Client: The target is the DUF3846 domain-containing protein from Ruminococcus sp., with this sequence: MNSEQFALLRIPSYGRMQMIPLTEKDVSERMLAGLLETDVTERMRVPAVPDSFPPDAVLCYFIDARGGERELPVNFIGTCFYHTGCPIYGDLILAICAQDSDLAAISGFTAEQYQTLADWLTEQFGSYLDRPENLS

The starting minibinder is: SRMAELIEKIRKHRRIINFLAEHIKKATDPEERAGLTGLLKYMLRKLKEAIEEAPGSPTEEEDLAFYREMVAFANGQ

Computed backbone of the complex, before any changes:
Amino acid sequence: MNSEQFALLRIPSYGRMQMIPLTEKDVSERMLAGLLETDVTERMRVPAVPDSFPPDAVLCYFIDARGGERELPVNFIGTCFYHTGCPIYGDLILAICAQDSDLAAISGFTAEQYQTLADWLTEQFGSYLDRPENLS
Amino acid sequence: SRMAELIEKIRKHRRIINFLAEHIKKATDPEERAGLTGLLKYMLRKLKEAIEEAPGSPTEEEDLAFYREMVAFANGQ
Repeated sequence: MNSEQFALLRIPSYGRMQMIPLTEKDVSERMLAGLLETDVTERMRVPAVPDSFPPDAVLCYFIDARGGERELPVNFIGTCFYHTGCPIYGDLILAICAQDSDLAAISGFTAEQYQTLADWLTEQFGSYLDRPENLS
Repeated sequence: SRMAELIEKIRKHRRIINFLAEHIKKATDPEERAGLTGLLKYMLRKLKEAIEEAPGSPTEEEDLAFYREMVAFANGQ
């Protein structure tokens, strides 16, 4: 099948990575804001991409811009991605951005891209992602 | 300058490493501590890479000493 099933990848502050199925490739800021239960999202570039991704792919994560103000739990994986020295709060939603810009079009992952990304994250952070607190 | 940018990158990495270390010290659940220690080791690898990008930095000795101290801390967890 040549079907273009698309999904977003959510990394919660606690618990396992979650697939968010999409009915179409394109993702709106409003959809992301709804998923994060916020009025204001912030997008950040993930500092690296899996080797099998196209070399010009822009992998981004989205957060509640008011997560610290709202006292959401620390997201330690997001904090490791941010590289500013400041903690990241709340769930991350990962997506593909057309370019490194706040105005860039946002799209979900194909099934293959999603699996590659999930495997890559598990390889790097699996000890944290698999700890019993996340499993329960 | 380029060197100033590299030093600032190193400082940001050190800040995240300190943040992780403080949470490891506070963790009472051994499996939570192990998970956070895995993240600390990831960040230590990134710090080492950042230090290597700034050879001859005026803070190099201090940064390497911090790196070695935090590797010892991580390995003791």

Consultant: The complexes discussed here are computer models, so every structure and binding outcome is a prediction rather than a measurement.

Client: In the first round, how does threonine in place of the binder's Ile16 affect binding?

Consultant: Predicted binding improves. Ile16, in the binder's first helix, rests against the target's Thr79, His83 and Gly85, whereas the smaller, more polar threonine only grazes Thr79 and Gly85. The contacts alone don't explain the gain. This variant becomes the parent sequence, on which the next mutations are made.

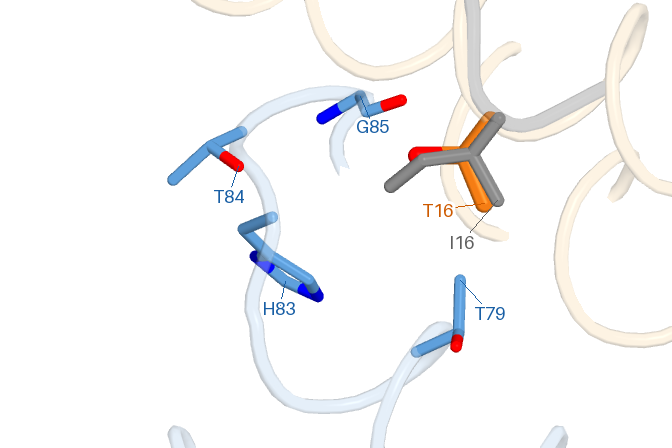
Threonine in place of Ile16, with the old side chain gray, the new one orange, and the target's Thr79, His83, Thr84 and Gly85 blue. Throughout, dashed lines are the polar contacts of just the one model drawn; the text follows the consensus of the predictions, so the two can differ.

Client: With serine in place of Thr16 and aspartate in place of Glu32, is the binder stronger or weaker?

Consultant: Much weaker, by prediction, with no reliable bound arrangement. Serine lacks the methyl group of Thr16, which lies lightly against the target's Thr79 and Gly85. Glu32, in the binder's second helix, has no lasting target contact, but aspartate is less favorable in helices. Either mutation could be responsible.

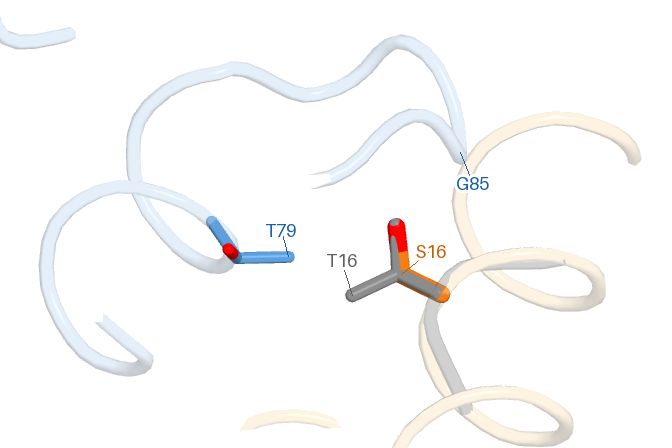
Serine in place of Thr16, near the target's Thr79 and Gly85.

Client: Would arginine in place of Gly38 make the binder hold on more firmly?

Consultant: No, less firmly in the model. Both residues merely brush the target's Ser127 from the second helix. Arginine adds bulk and charge without finding a partner, though the contacts show no clear cause for the decline.

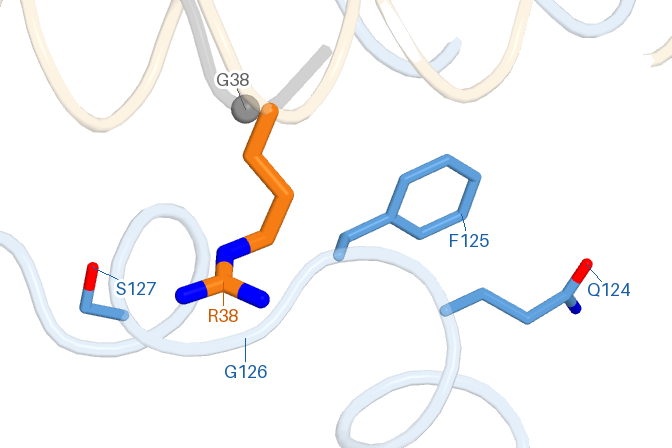
Arginine in place of Gly38, beside target residues Gln124 to Ser127.

Client: Does glycine in place of Arg15 render the binder less effective?

Consultant: Yes, it is expected to bind less well. Arg15 hydrogen-bonds to the backbone of Thr84 in a target loop, while glycine makes no stable contact. The binder's Tyr42 also loses its packing against the target's Gln124. The missing bond is a plausible cause, and glycine may loosen the first helix too.

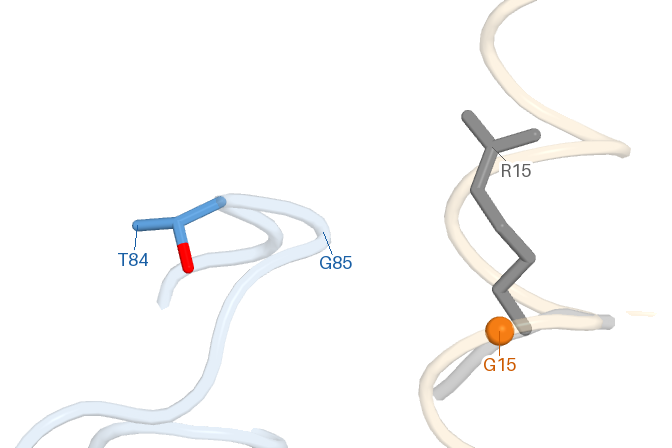
Glycine in place of Arg15, near the target's Thr84 and Gly85.

Client: Do tyrosine in place of Phe19 and methionine in place of Glu32 compromise recognition of the target?

Consultant: No, predicted recognition improves. Tyrosine keeps the ring's contacts with the target's Phe76, Thr79 and Pro87, giving up Val74. Methionine offers a flexible, nonpolar chain that lies against the target's Arg131, where glutamate had no steady partner.

Elsewhere, the binder's Thr16 gains packing on the target's His83 and a hydrogen bond to the Thr84 backbone. The binder's Met43 also reaches His83, while its Leu20 leaves Phe76. The credit can't be divided between the mutations, and both enter the parent sequence.

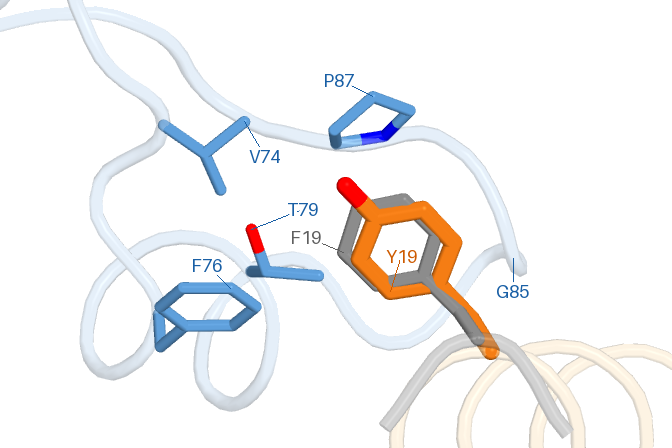
Tyrosine in place of Phe19, among the target's Val74, Phe76, Thr79 and Pro87.

Client: What is the effect of serine in place of Tyr19 together with phenylalanine in place of Tyr42?

Consultant: Predicted binding suffers badly, and the model finds no convincing complex. Serine is probably too small to cover the target's Phe76, Thr79 and Pro87. Tyr42, in the second helix, sits against the target's Cys80 and Phe125, and phenylalanine keeps its ring but drops the hydroxyl. The first change looks harsher, but this round can't separate them.

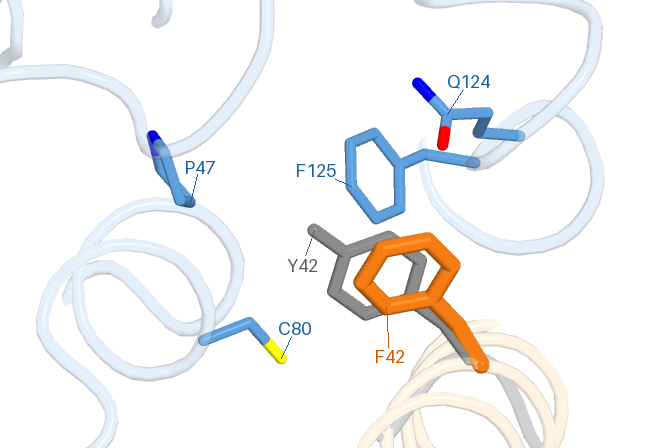
Phenylalanine in place of Tyr42, near the target's Cys80, Gln124 and Phe125.

Client: Is a variant with leucine in place of Tyr19 and isoleucine in place of Tyr42 stronger or weaker than the parent sequence?

Consultant: Far weaker in the prediction, again without a dependable placement. Both replacements are hydrophobic, but neither has a broad, flat ring to lay on the target's Phe76 and Pro87, or on its Cys80 and Phe125. Shape seems to matter at one or both positions.

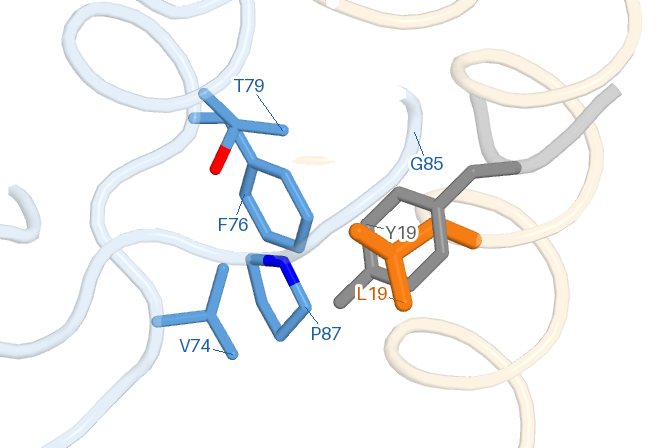
Leucine in place of Tyr19, near the target's Phe76, Thr79 and Pro87.

Client: Would leucine in place of His13 and tyrosine in place of Thr16 give a firmer hold?

Consultant: No, the computed hold is much looser, and no binding mode is trustworthy. In the parent sequence both residues touch the target's His83, and Thr16 also meets Thr79 and hydrogen-bonds to the backbone of Thr84 and Gly85. Tyrosine may be too large for that spot, although losing His13 could also contribute.

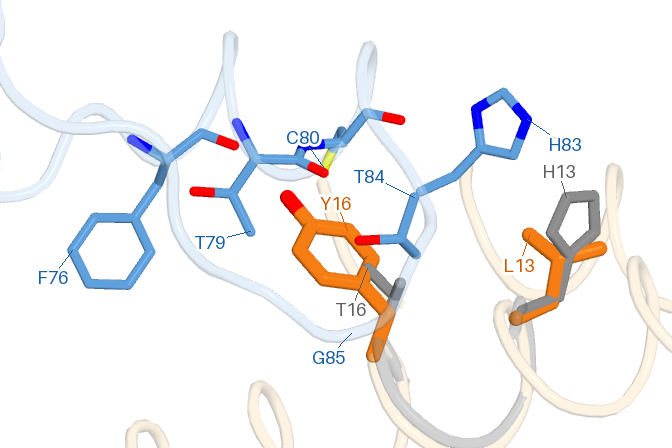
Tyrosine in place of Thr16 and leucine in place of His13, near the target's Thr79, His83, Thr84 and Gly85.

Client: Does valine in place of Leu39 make the binder less effective?

Consultant: Yes, far less, according to the model, which can't place it with confidence. Leu39 reaches from the second helix into a hydrophobic patch formed by the target's Phe76, Cys80, Phe125 and Tyr128. Valine is shorter and branches next to the backbone, so it probably can't fill that space.

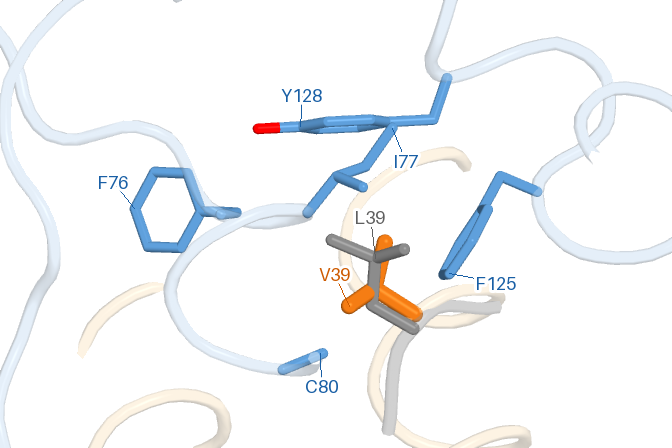
Valine in place of Leu39, facing the target's Phe76, Cys80, Phe125 and Tyr128.

Client: Does glutamine in place of Met32 compromise recognition?

Consultant: Yes, predicted recognition is severely compromised. Methionine packs against the target's Arg131, and glutamine hydrogen-bonds to it instead. The two are similar in length, which suggests that nonpolar contact is worth more here than a hydrogen bond that must compete with water.

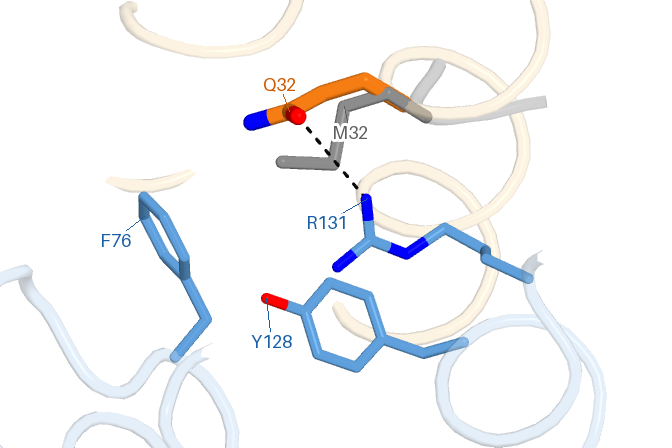
Glutamine in place of Met32, near the target's Phe76, Tyr128 and Arg131.

Client: How does serine in place of Met43 affect binding?

Consultant: Binding is predicted to suffer greatly, with no well-defined complex. Met43 extends from the second helix to the target's Cys80 and His83. A short, polar serine presumably leaves that surface uncovered.

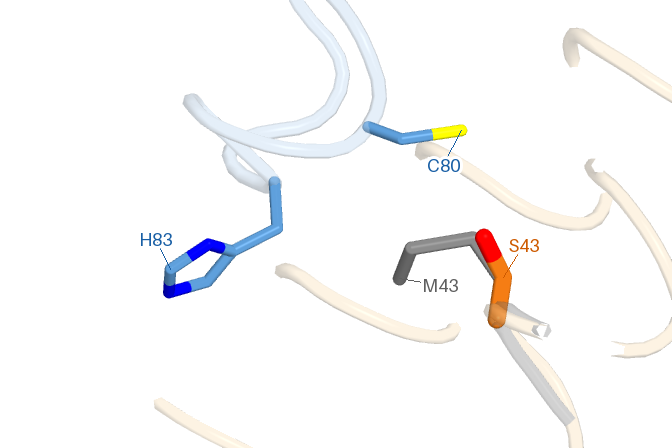
Serine in place of Met43, near the target's Cys80 and His83.

Client: With isoleucine in place of Thr16 and phenylalanine in place of Tyr19, both starting residues, is the binder stronger or weaker?

Consultant: Weaker, the prediction says. Isoleucine touches only the target's Gly85 and has no hydroxyl for bonding to the loop backbone. Phenylalanine regains the target's Val74, and the binder's Lys12 and Leu20 pick up His83 and Phe76 respectively, but that doesn't compensate. The lost hydrogen bonds are a likely reason, though the two mutations aren't separated.

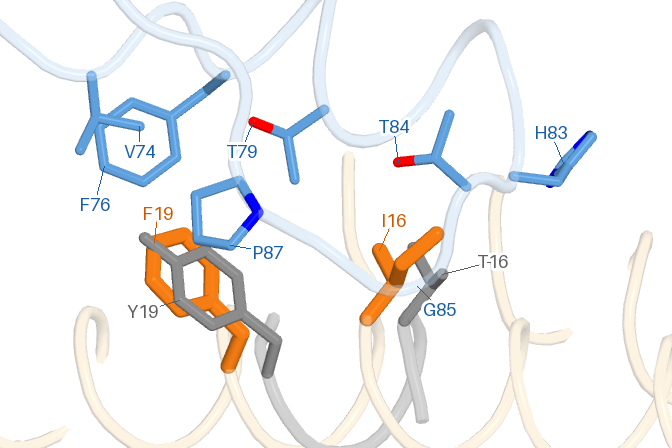
Isoleucine in place of Thr16 and phenylalanine in place of Tyr19, near the target's Val74, Phe76, Thr79, His83 and Gly85.

Client: Would the binder grip more firmly with proline in place of Tyr19?

Consultant: No, far less firmly in the model, and its position on the target becomes uncertain. Proline removes the ring that covers the target's Phe76, Thr79 and Pro87. It also can't donate a backbone hydrogen bond, so it may distort the first helix.

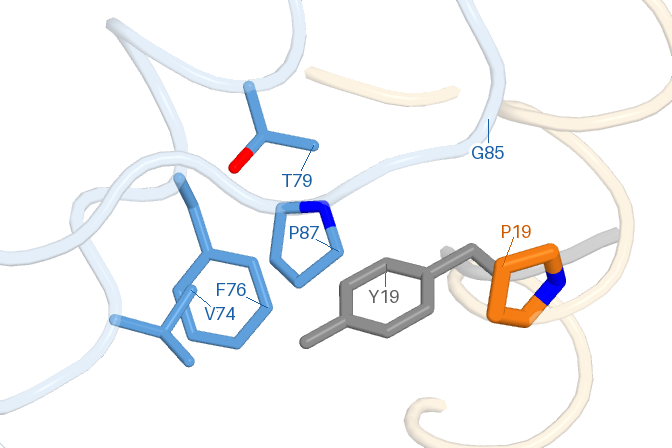
Proline in place of Tyr19, near the target's Phe76, Thr79 and Pro87.

Client: Do serine in place of Gly35 and lysine in place of Leu39 reduce the binder's effectiveness?

Consultant: Yes, predicted binding falls sharply, leaving no credible docking. Gly35, in the second helix, skims the target's Ser127 and Tyr128, where a side chain might be crowded. Lysine would bring a charge into the hydrophobic patch around the target's Phe125. That seems costly, but either mutation may contribute.

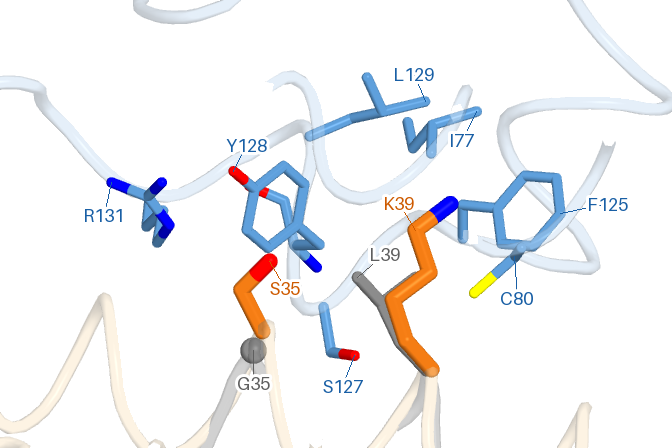
Lysine in place of Leu39 and serine in place of Gly35, near the target's Cys80, Phe125, Ser127 and Tyr128.

Client: Is recognition compromised by glycine in place of Lys12 and aspartate in place of the binder's Asn75?

Consultant: No, it is predicted to improve. Lys12 leans on the target's Thr84, while glycine makes only glancing contact with His83, Thr84 and Gly85. Position 75, in the binder's third helix, has no persistent target contact either way, and the binder's Met43 loses the target's His83. These contacts don't account for the gain or show which mutation supplies it. Both join the parent sequence.

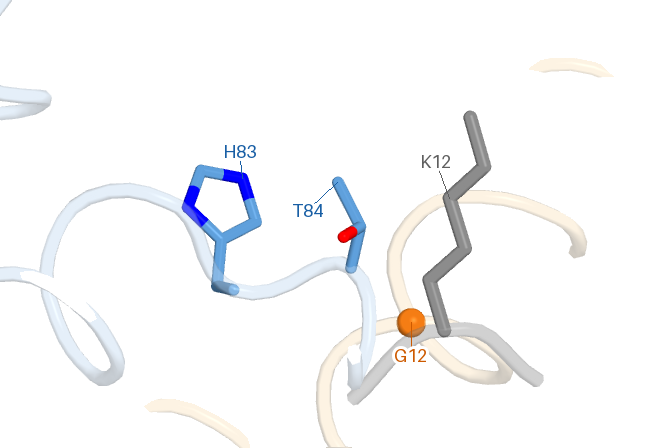
Glycine in place of Lys12, beside the target's His83 and Thr84.

Client: What happens to binding with asparagine in place of Gly35 and valine in place of Leu39?

Consultant: It suffers heavily in the prediction, and no bound arrangement is reliable. Leu39 now contacts the target's Phe76, Phe125 and Tyr128, and valine alone was already very damaging there. Asparagine might crowd the target's Ser127, Tyr128 and Arg131, which Gly35 just reaches, but its own effect is unknown.

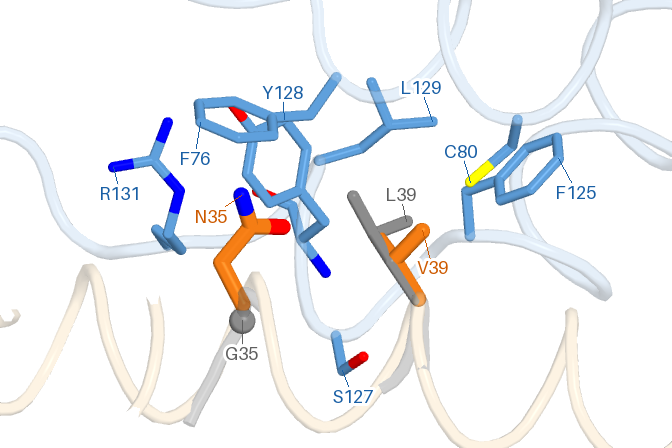
Valine in place of Leu39 and asparagine in place of Gly35, near the target's Phe76, Phe125, Ser127, Tyr128 and Arg131.

Client: Do arginine in place of Leu39 and phenylalanine in place of Tyr42 give a stronger or weaker binder?

Consultant: A much weaker one is predicted, with no convincing fit. Arginine would put a bulky, charged group among the target's aromatic rings. Tyr42 currently meets the target's Cys80, Gln124 and Phe125, but since it never changes alone, the value of its hydroxyl stays open.

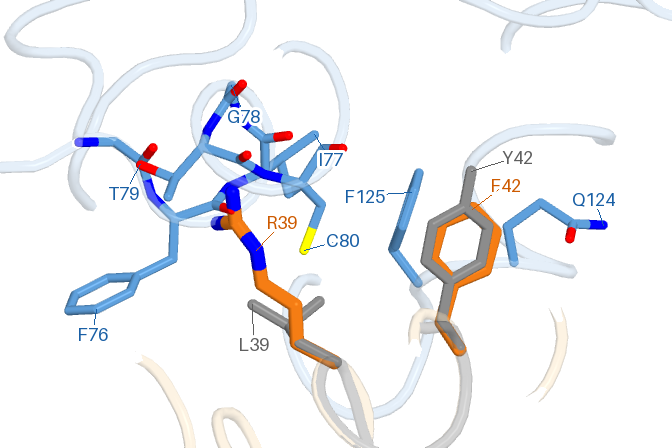
Arginine in place of Leu39 and phenylalanine in place of Tyr42, near the target's Phe76, Cys80, Gln124 and Phe125.

Client: Would phenylalanine in place of His23 and glycine in place of Ala34 tighten the hold?

Consultant: No, the modelled hold loosens. Either ring at position 23, in the first helix, rests on the target's Phe76, and either residue at 34 scarcely reaches the target's Ser127. Glycine may destabilize the second helix, but the unchanged contacts offer no explanation.

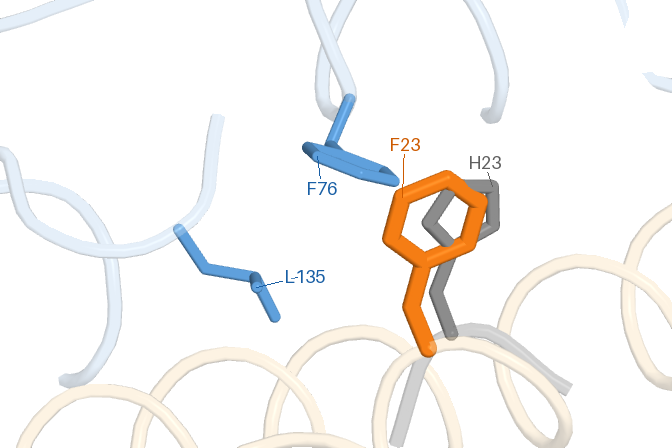
Phenylalanine in place of His23, near the target's Phe76 and Leu135.

Client: Which design comes out best overall?

Consultant: The current parent sequence, carrying the mutations to Gly12, Thr16, Tyr19, Met32 and Asp75. It is predicted to bind far better than the start, with a confidently modelled interface: SRMAELIEKIRGHRRTINYLAEHIKKATDPEMRAGLTGLLKYMLRKLKEAIEEAPGSPTEEEDLAFYREMVAFADGQ

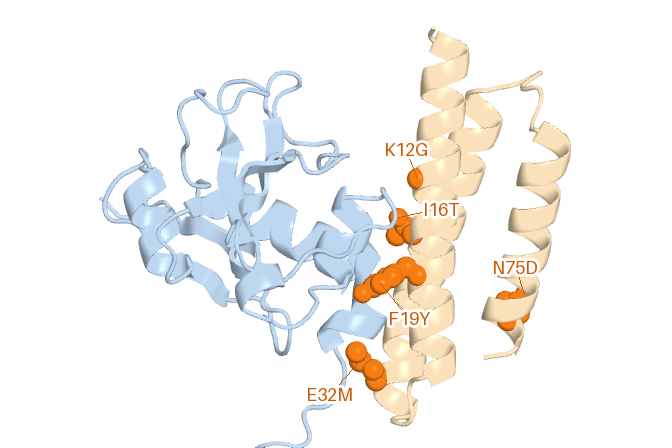
The whole final complex, with the target pale blue, the binder pale orange and the side chains that differ from the start as orange spheres.

Client: What does this target want from a binder?

Consultant: The predictions favor two helices that cover its hydrophobic surface and hydrogen-bond to the neighboring loop. On the binder's second helix, they favor leucine at 39 against the target's Phe76, Phe125 and Tyr128, and a long nonpolar side chain at 43 against Cys80. They also favor methionine at 32, which in the final model lies on the target's Phe76 and Tyr128. The binder's Leu36 and Tyr42 extend this cover, though neither is tested alone.

On the first helix, they favor an aromatic ring at 19 over the target's Phe76, Thr79 and Pro87, with Arg15 and a compact Thr16 bonding to the backbone of the target's Thr84 and Gly85 between them.

They disfavor shortening Leu39, polar replacements at 32 or 43, proline at 19, glycine at 15 and arginine at 38. Charge at 39 and a large ring at 16 also look unfavorable, though that evidence comes only from paired mutations.